User: The target is a response regulator receiver domain-containing protein from Alphaproteobacteria.

Target sequence: MTDQPLITIVDDDAGIRSSLDGLVRSLGYRVALFDSAEGFLESQAASECDCVVSDVQMPGGMTGIELISALKATGRTVPIILISAFTGQDARAEAQKAGAYCALRKPFDGEDLVTCIERALTD

Starting nanobody, numbered sequentially along the chain: QLQLVESGGGLVQAGGSMRLSCAASRNFINDVVGWHRQAPGKQRELVAKIGRDFTIYADSVKGRFTISRDNTKNTVYLQMNSLKVEDTAVYYCAAHDVDTGESYWGQGTQVTVSS

Predicted complex (target, then binder):
Amino acid sequence: MTDQPLITIVDDDAGIRSSLDGLVRSLGYRVALFDSAEGFLESQAASECDCVVSDVQMPGGMTGIELISALKATGRTVPIILISAFTGQDARAEAQKAGAYCALRKPFDGEDLVTCIERALTD
Amino acid sequence: QLQLVESGGGLVQAGGSMRLSCAASRNFINDVVGWHRQAPGKQRELVAKIGRDFTIYADSVKGRFTISRDNTKNTVYLQMNSLKVEDTAVYYCAAHDVDTGESYWGQGTQVTVSS
């Protein structure tokens, strides 16, 4: 049996998914990757993951903010970290108001994501 | 602000056991704490990690090593069983303070496994 946490990454950009996959796996965690919020919500990871890292803007589909609402509707209390290209305080405040556990503005240091993830896993 | 002191290293025969301790200068129950090791000429690698509700092991040590925490003593342990020569390394304790984002490292303790 493994006690290894599962971190889900939802981002439509393949390069970002690959970079975050490498970073999160380097911390010792399991990773599940999705290119859309809808794909994630239909998967087994939606019921099993311990933390979600999602982009906000995913063209052609559900946004990361809408994903927070969708997960709340399922009764799950999994922490969600949002990543946004939006600048300034408004994007962070909007993410927090929507229920994001943590909000990171691009570009962000990998250490900031690490801190968000590990804090989410220890709460 | 956080000091980590490793102890318990030394020389052991292959197949033997050893327990490492990492004592912290403050309560670190909300920290993610782990053991890393570095063999000569190799990069430092994660050995085991403990959080509030989870533990992680490198594939090379699963089933042989056990990480545990005693929060009343502010100490994390690494129990190493069935030791192999390739386990020879300097072992480092590390803590990640999730409130501040800072990471702290001990000075390391040598583990040498002889055949």

All structures and binding effects here come from prediction, not laboratory testing.

In the binder's CDR2, K49 forms a salt bridge with target E118 and a hydrogen bond to the L27 backbone, while I56 rests on target P5, G28 and Y29. Does K49E/I56V enhance binding?

Reply: No, it greatly reduces predicted binding, and no reliable pose emerges. Glutamate would face the like charge of target E118, and valine offers less packing surface, but either mutation could be responsible.

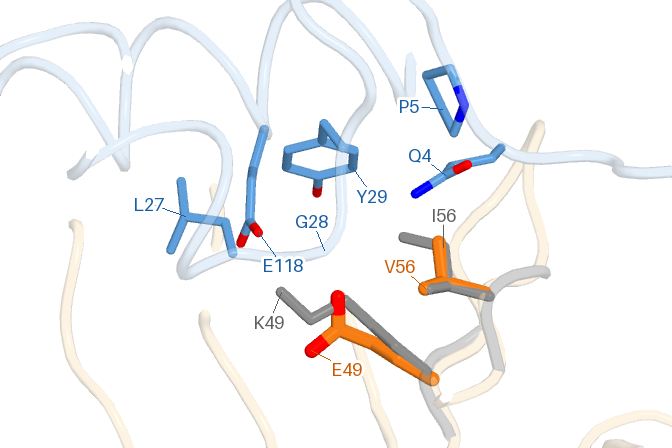
K49E/I56V is overlaid on the earlier pose, with old side chains gray, new ones orange, and target residues including P5, Y29 and E118 blue. Here and below, any dashes link polar atoms that lie close in one sampled model; a bond that most other predictions lack is treated as absent in the text.

User: Binder H96, in CDR3, contacts V114 and T115 on a target helix and hydrogen-bonds to T115 and E118. What is the expected outcome of H96F?

Reply: Probably much diminished binding, with no dependable placement of the binder. Phenylalanine keeps a ring but cannot form histidine's hydrogen bonds, which likely matter here.

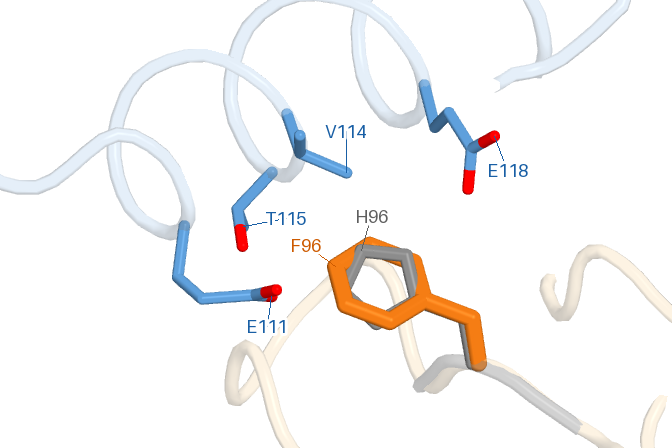
H96F is superimposed on the earlier pose beside target V114, T115 and E118.

User: Binder T55 in CDR2 only grazes target D3 and Q4, while V98 in CDR3 lies against target E118 and R119. Characterise the effect of T55P/V98T.

Reply: Very unfavourable: predicted binding suffers and the pose is uncertain. Proline may distort the CDR2 backbone, and threonine makes a packing residue more polar, but their effects cannot be separated.

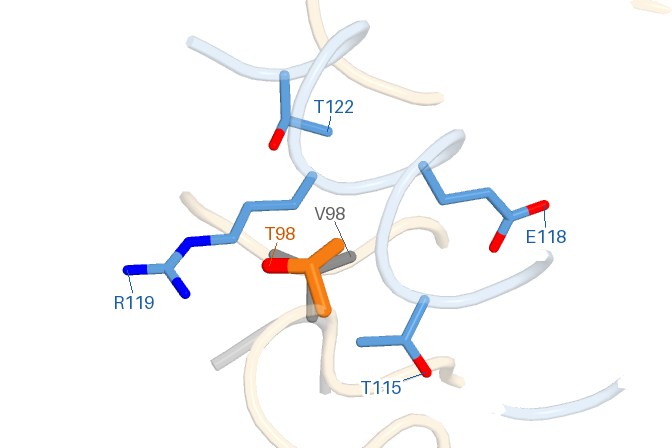
V98T is overlaid on the earlier pose near target E118, R119 and T122.

User: If T55K alone were made at that light contact with target D3 and Q4, would binding suffer?

Reply: Yes, predicted binding would suffer badly. Lysine might seem a match for the acidic target D3, yet no convincing complex forms, and threonine's sparse contacts do not explain why.

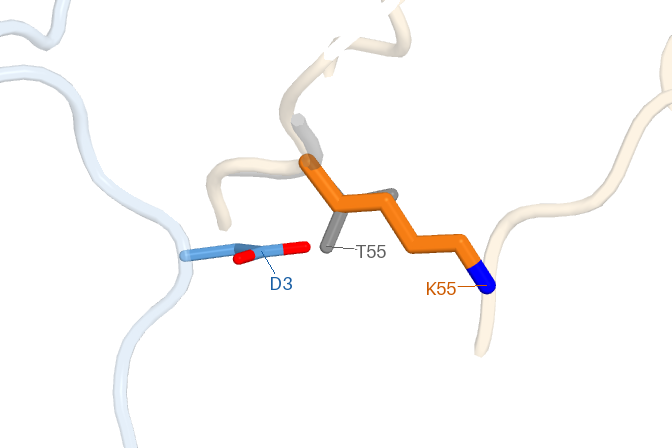
T55K is placed on the earlier pose beside target D3.

User: Binder R52 in CDR2 hydrogen-bonds to the target T122 backbone, and H96 to target T115 and E118. Does R52L/H96M make a better or a worse binder?

Reply: A far worse one, by prediction, without a trustworthy pose. Both mutations replace hydrogen-bonding side chains with hydrophobic ones, and either loss could account for it.

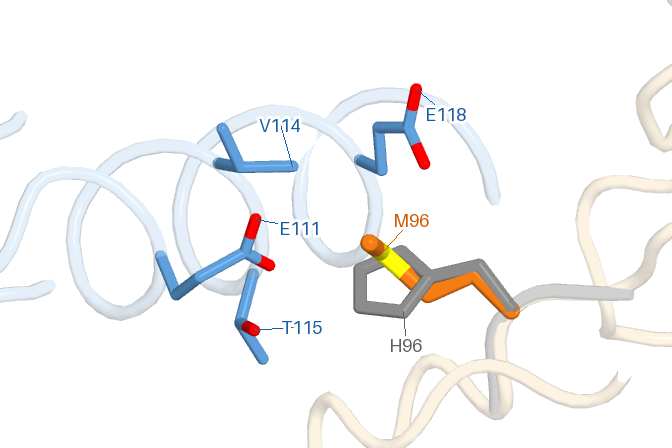
H96M is superimposed on the earlier pose near target V114, T115 and E118.

User: Binder G101 in CDR3 just brushes target T115. Does G101A weaken or strengthen the association?

Reply: It weakens the modelled association, so the starting sequence remains the working design. Alanine does settle against target T115, but the loop may need glycine's flexibility or small size more than the added contact.

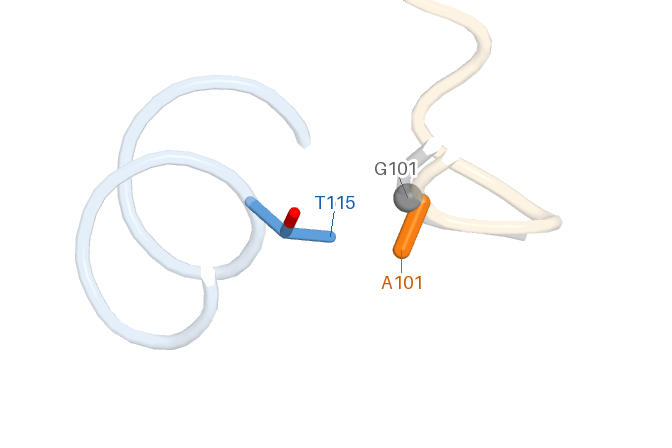
G101A is shown beside target T115.

User: Binder D31 in CDR1 has no consistent contact with the target. Does D31Y enhance binding?

Reply: Yes, it greatly enhances predicted binding, and D31Y enters the working design. The tyrosine makes no lasting contact either. Elsewhere, binder T55 gains backbone-to-backbone hydrogen bonds with target T2 and Q4, and binder V98 reaches target T122. The effect appears indirect, perhaps through loop shape or the removal of negative charge near an acidic surface.

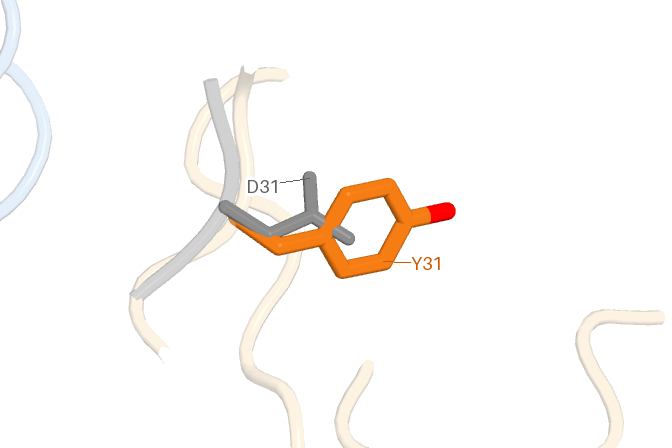
D31Y is shown with no target residue close enough to draw.

User: Binder D53 in CDR2 shares a backbone-to-backbone hydrogen bond with target T2. What outcome is expected from adding D53Y?

Reply: Probably sharply diminished binding, with the pose unresolved. A backbone bond needs no particular side chain, so the trouble may be fitting a bulky ring where the target's two chain ends meet.

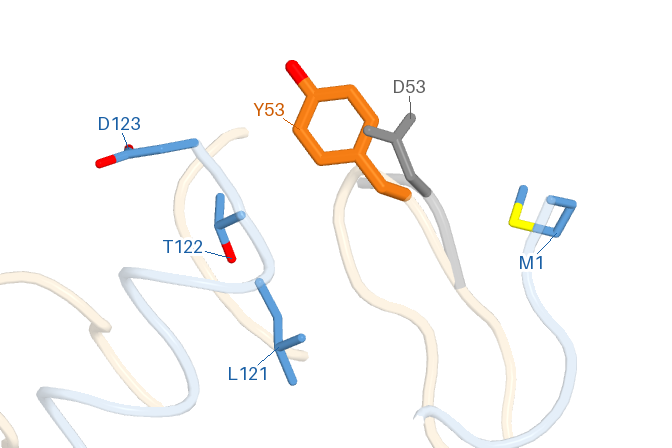
D53Y is overlaid on the earlier pose among target M1, L121, T122 and D123.

User: Binder S103 in CDR3 does not regularly touch the target. Characterise the effect of S103N.

Reply: Unfavourable: computed binding suffers. Asparagine hydrogen-bonds to target E111, and binder H96 gains packing against target E118, so the contacts do not explain the decline. An extra hydrogen bond need not be a net gain.

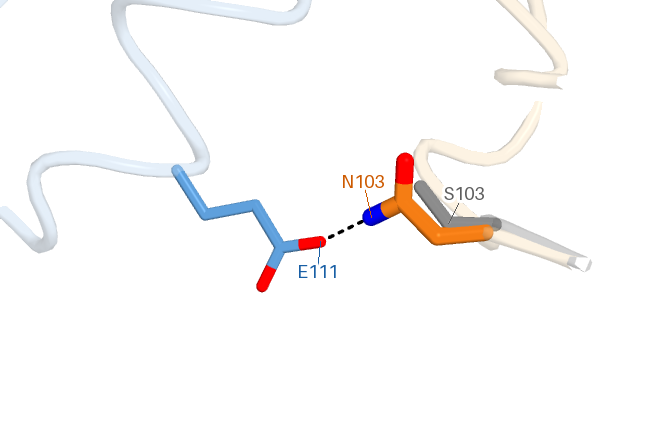
S103N appears next to target E111.

User: If G101R were made, where the binder's glycine skims target T115, would binding suffer?

Reply: Yes, severely in the prediction, which finds no secure pose. Target D109, E111 and D112 offer nearby negative charge, but as with alanine, a side chain here seems to cost more than it returns.

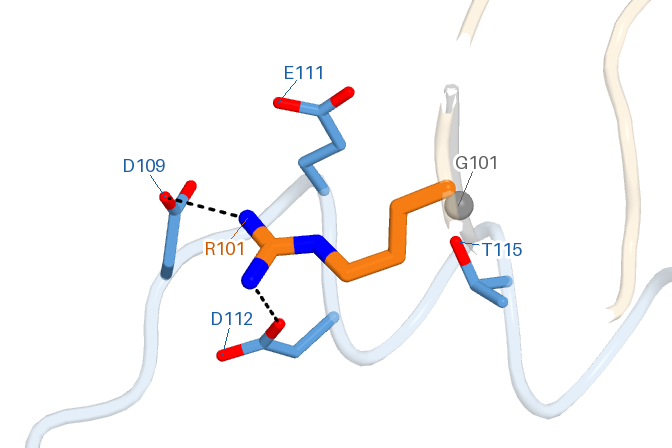
G101R is shown with target D109, E111, D112 and T115.

User: Binder K49 bonds to target E118 and L27, while F54 in CDR2 nestles among target T2, P5, Y29 and L121. Is K49Q/F54I a better or a worse binder?

Reply: A much worse one is predicted, with no reliable docking. Glutamine cannot keep the salt bridge, and isoleucine probably covers less of the hydrophobic patch. Neither can be blamed alone.

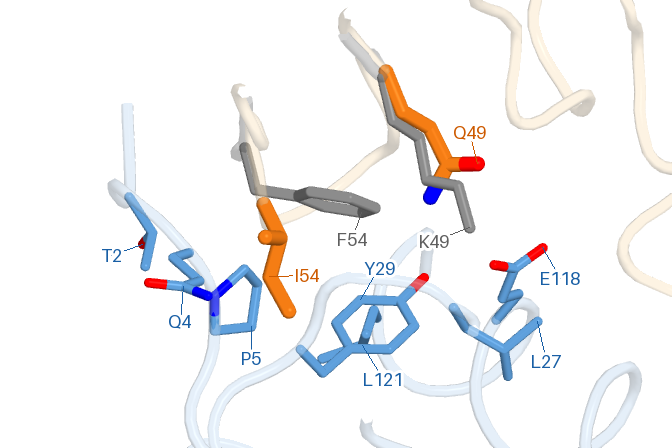
K49Q/F54I is laid over the earlier pose near target P5, L27, Y29, E118 and L121.

User: Binder V98 contacts target E118, R119 and T122, with a hydrogen bond from its backbone to R119, which binder D99 hardly touches. Does V98T/D99S weaken or strengthen the association?

Reply: It greatly weakens the predicted association. T98 keeps the other contacts but loses target T122, and S99 remains peripheral. Binder T55 also loses its backbone bonds to target T2 and Q4. Both designs containing V98T fare badly, suggesting a preference for nonpolar valine, though neither isolates it.

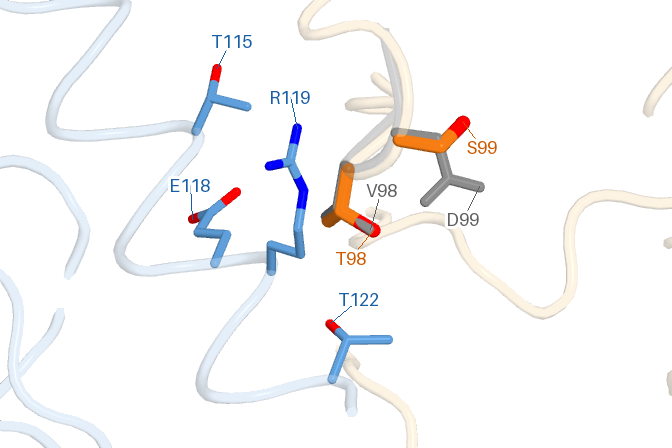
V98T/D99S is shown beside target T115, E118, R119 and T122.

User: Binder D53 pairs with target T2 through their backbones. Does D53K enhance binding?

Reply: Yes, it enhances predicted binding and joins D31Y in the working design. K53 keeps that pairing and adds a hydrogen bond to the backbone of target D123. Binder K62 gains a bond to target Q4, while binder R52 loses packing against target T122. A flexible, positive side chain plausibly suits the target's acidic C-terminus better than aspartate or a rigid tyrosine ring.

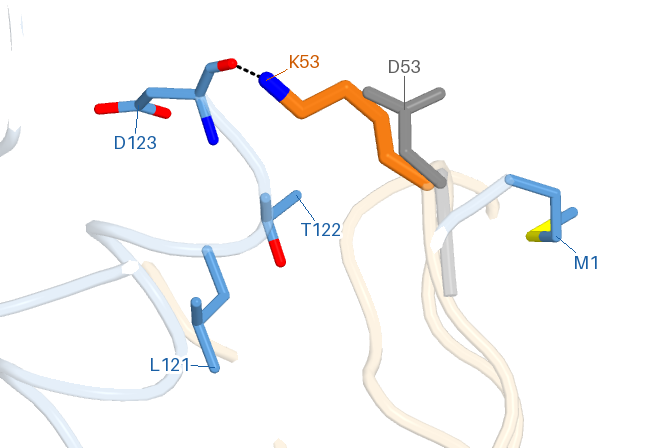
D53K is shown among target M1, L121, T122 and D123.

User: Binder H96 now lies against target V114, T115 and E118, hydrogen-bonding to the latter two. What is the expected outcome of H96Y?

Reply: Probably greatly diminished binding. Tyrosine bonds to target T115, including its backbone, but loses the hydrogen bond to E118, and binder V32 loses contact with E118 too. New CDR2 contacts with target Q4, Y29 and T122 do not compensate. Together with H96F, this suggests that histidine's compact size and its bond to E118 are hard to replace.

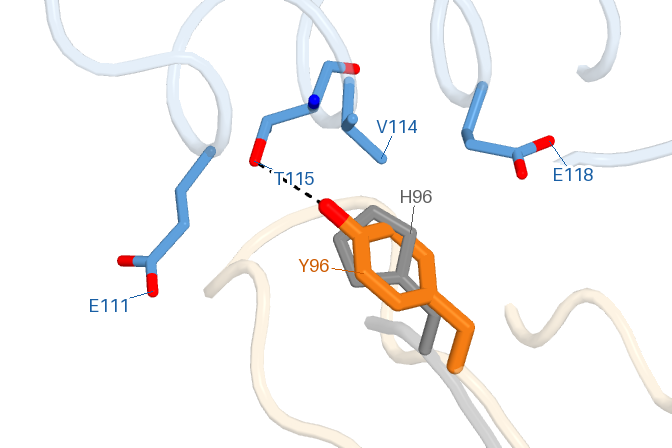
H96Y appears beside target E111, V114, T115 and E118.

User: Binder T55 pairs its backbone with target T2 and Q4, and I56 sits against target P5, G28 and Y29. Characterise the effect of T55V/I56L.

Reply: Favourable: predicted binding improves, and both mutations join the working design. V55 preserves the backbone pairing, while L56 keeps isoleucine's contacts and adds target Q4. The binder's Y57 backbone gains a hydrogen bond to Q4 as K62 loses its own, and binder K53 now also rests against target D123. Valine suits an extended backbone and leucine may fit this surface better, but the credit belongs to the pair.

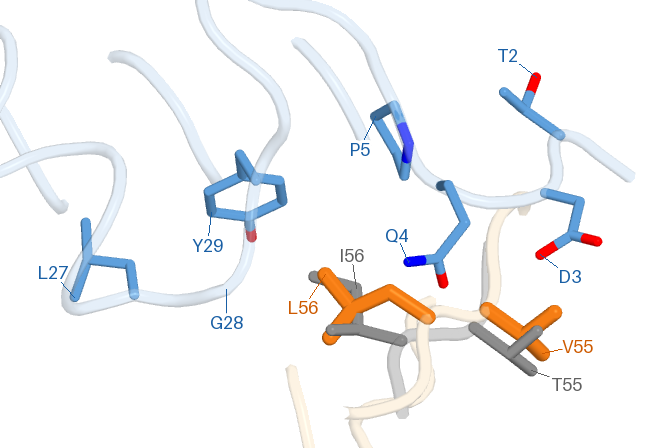
T55V/I56L is shown with target T2, Q4, P5, G28 and Y29.

User: Binder L56 covers target Q4, P5, G28 and Y29, while G101 scarcely meets target T115. If L56F/G101L were made, would binding suffer?

Reply: Yes, a large loss is predicted, with no clear pose. G101L fits the poor showing of other replacements for that glycine, although phenylalanine might also crowd its site.

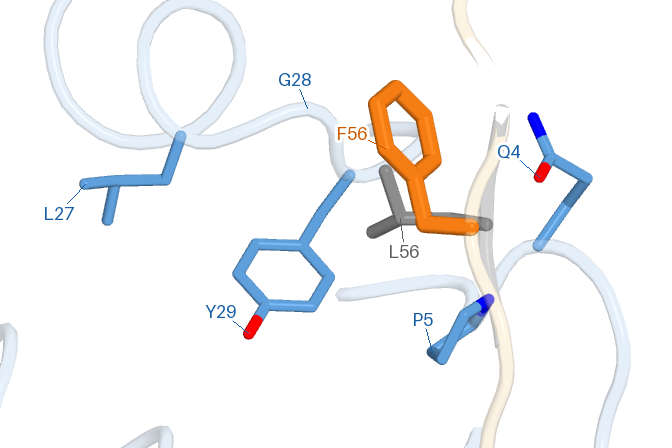
L56F is overlaid on the earlier pose near target Q4, P5, G28 and Y29.

User: Binder V32 in CDR1 touches target E118, and F54 contacts target T2, P5, Y29 and L121. Would V32F/F54I give a better or a worse binder?

Reply: A far worse one, as modelled. F32 still touches target E118, but I54 retains only target P5 and L121. Binder K53 and V55 lose their backbone bonds to target T2, and K53 its packing against target D123, though the binder's D99 backbone gains a bond to target R119. The F54 ring may help hold the target's N-terminus against CDR2, but V32F could contribute to the loss.

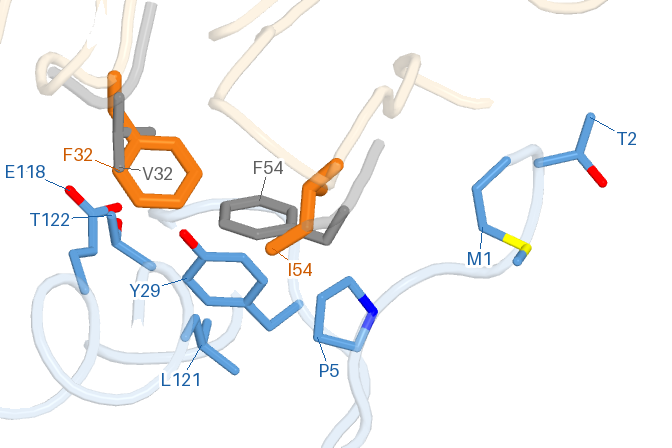
V32F/F54I is shown with target T2, P5, Y29, E118 and L121.

User: Binder K53 links target T2 and D123, and H96 engages target V114, T115 and E118. Does K53S/H96I weaken or strengthen the association?

Reply: It weakens the computed association drastically, leaving no credible pose. Serine lacks lysine's reach and charge, and isoleucine lacks histidine's polar atoms, so both sites may suffer.

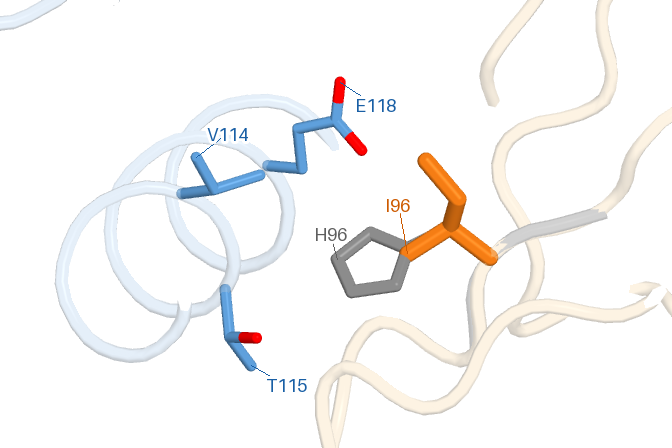
H96I is superimposed on the earlier pose beside target V114, T115 and E118.

User: Binder G51 in CDR2 makes only glancing contact with target M1. Does G51T enhance binding?

Reply: No, it reduces predicted binding and is not kept. Threonine meets target T122, and binder K49 gains a hydrogen bond to target Y29. However, binder K53 loses its backbone bond to target T2 and its packing against D123, and binder F54 also loses T2. The added bulk probably shifts the loop.

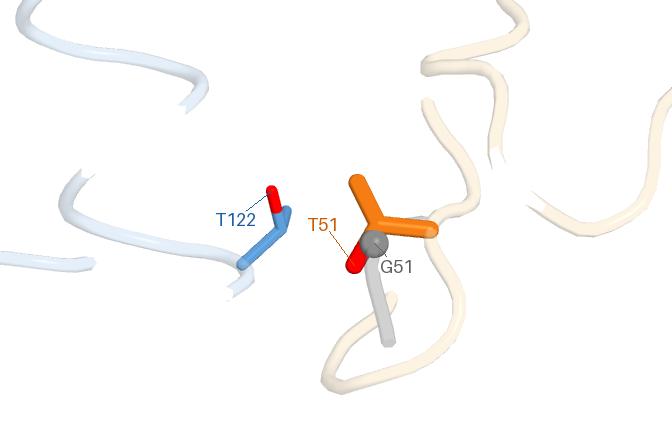
G51T is shown next to target T122.

User: Which design ranks highest overall, and what does this target want from a binder?

Reply: The best is D31Y/D53K/T55V/I56L, with far better predicted binding than the start and a confidently modelled interface.

Its sequence: QLQLVESGGGLVQAGGSMRLSCAASRNFINYVVGWHRQAPGKQRELVAKIGRKFVLYADSVKGRFTISRDNTKNTVYLQMNSLKVEDTAVYYCAAHDVDTGESYWGQGTQVTVSS

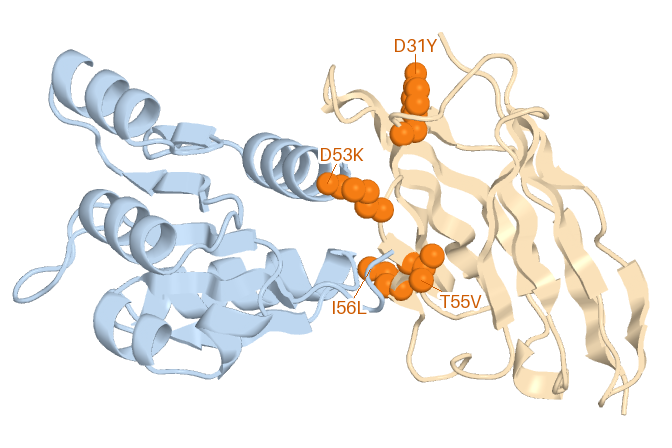
The whole final complex shows the target in pale blue and the binder in pale orange, with side chains that differ from the start as orange spheres.

The predictions favour a CDR2 whose backbone, at positions 53, 55 and 57, hydrogen-bonds to target T2 and Q4. Hydrophobic side chains cover the patch around target P5, Y29 and L121, apparently best with an aromatic F54 and with valine and leucine together at 55 and 56. Positive charge suits binder position 49, opposite target E118, and position 53, beside target D123.

On the target helix, the favoured binder has a compact, hydrogen-bonding H96 for target T115 and E118, with small nonpolar V32 and V98 packing nearby and R52 against target T122. Away from direct contact, tyrosine is preferred to aspartate at binder position 31.

The predictions argue against replacing binder H96, adding side chains at G51 or G101, and introducing D53Y, T55K or S103N. Designs that alter K49, R52, F54 or V98 also fare poorly, though only paired mutations support that warning. Above all, they favour preserving the bonds to target T2 and E118 over collecting new contacts elsewhere.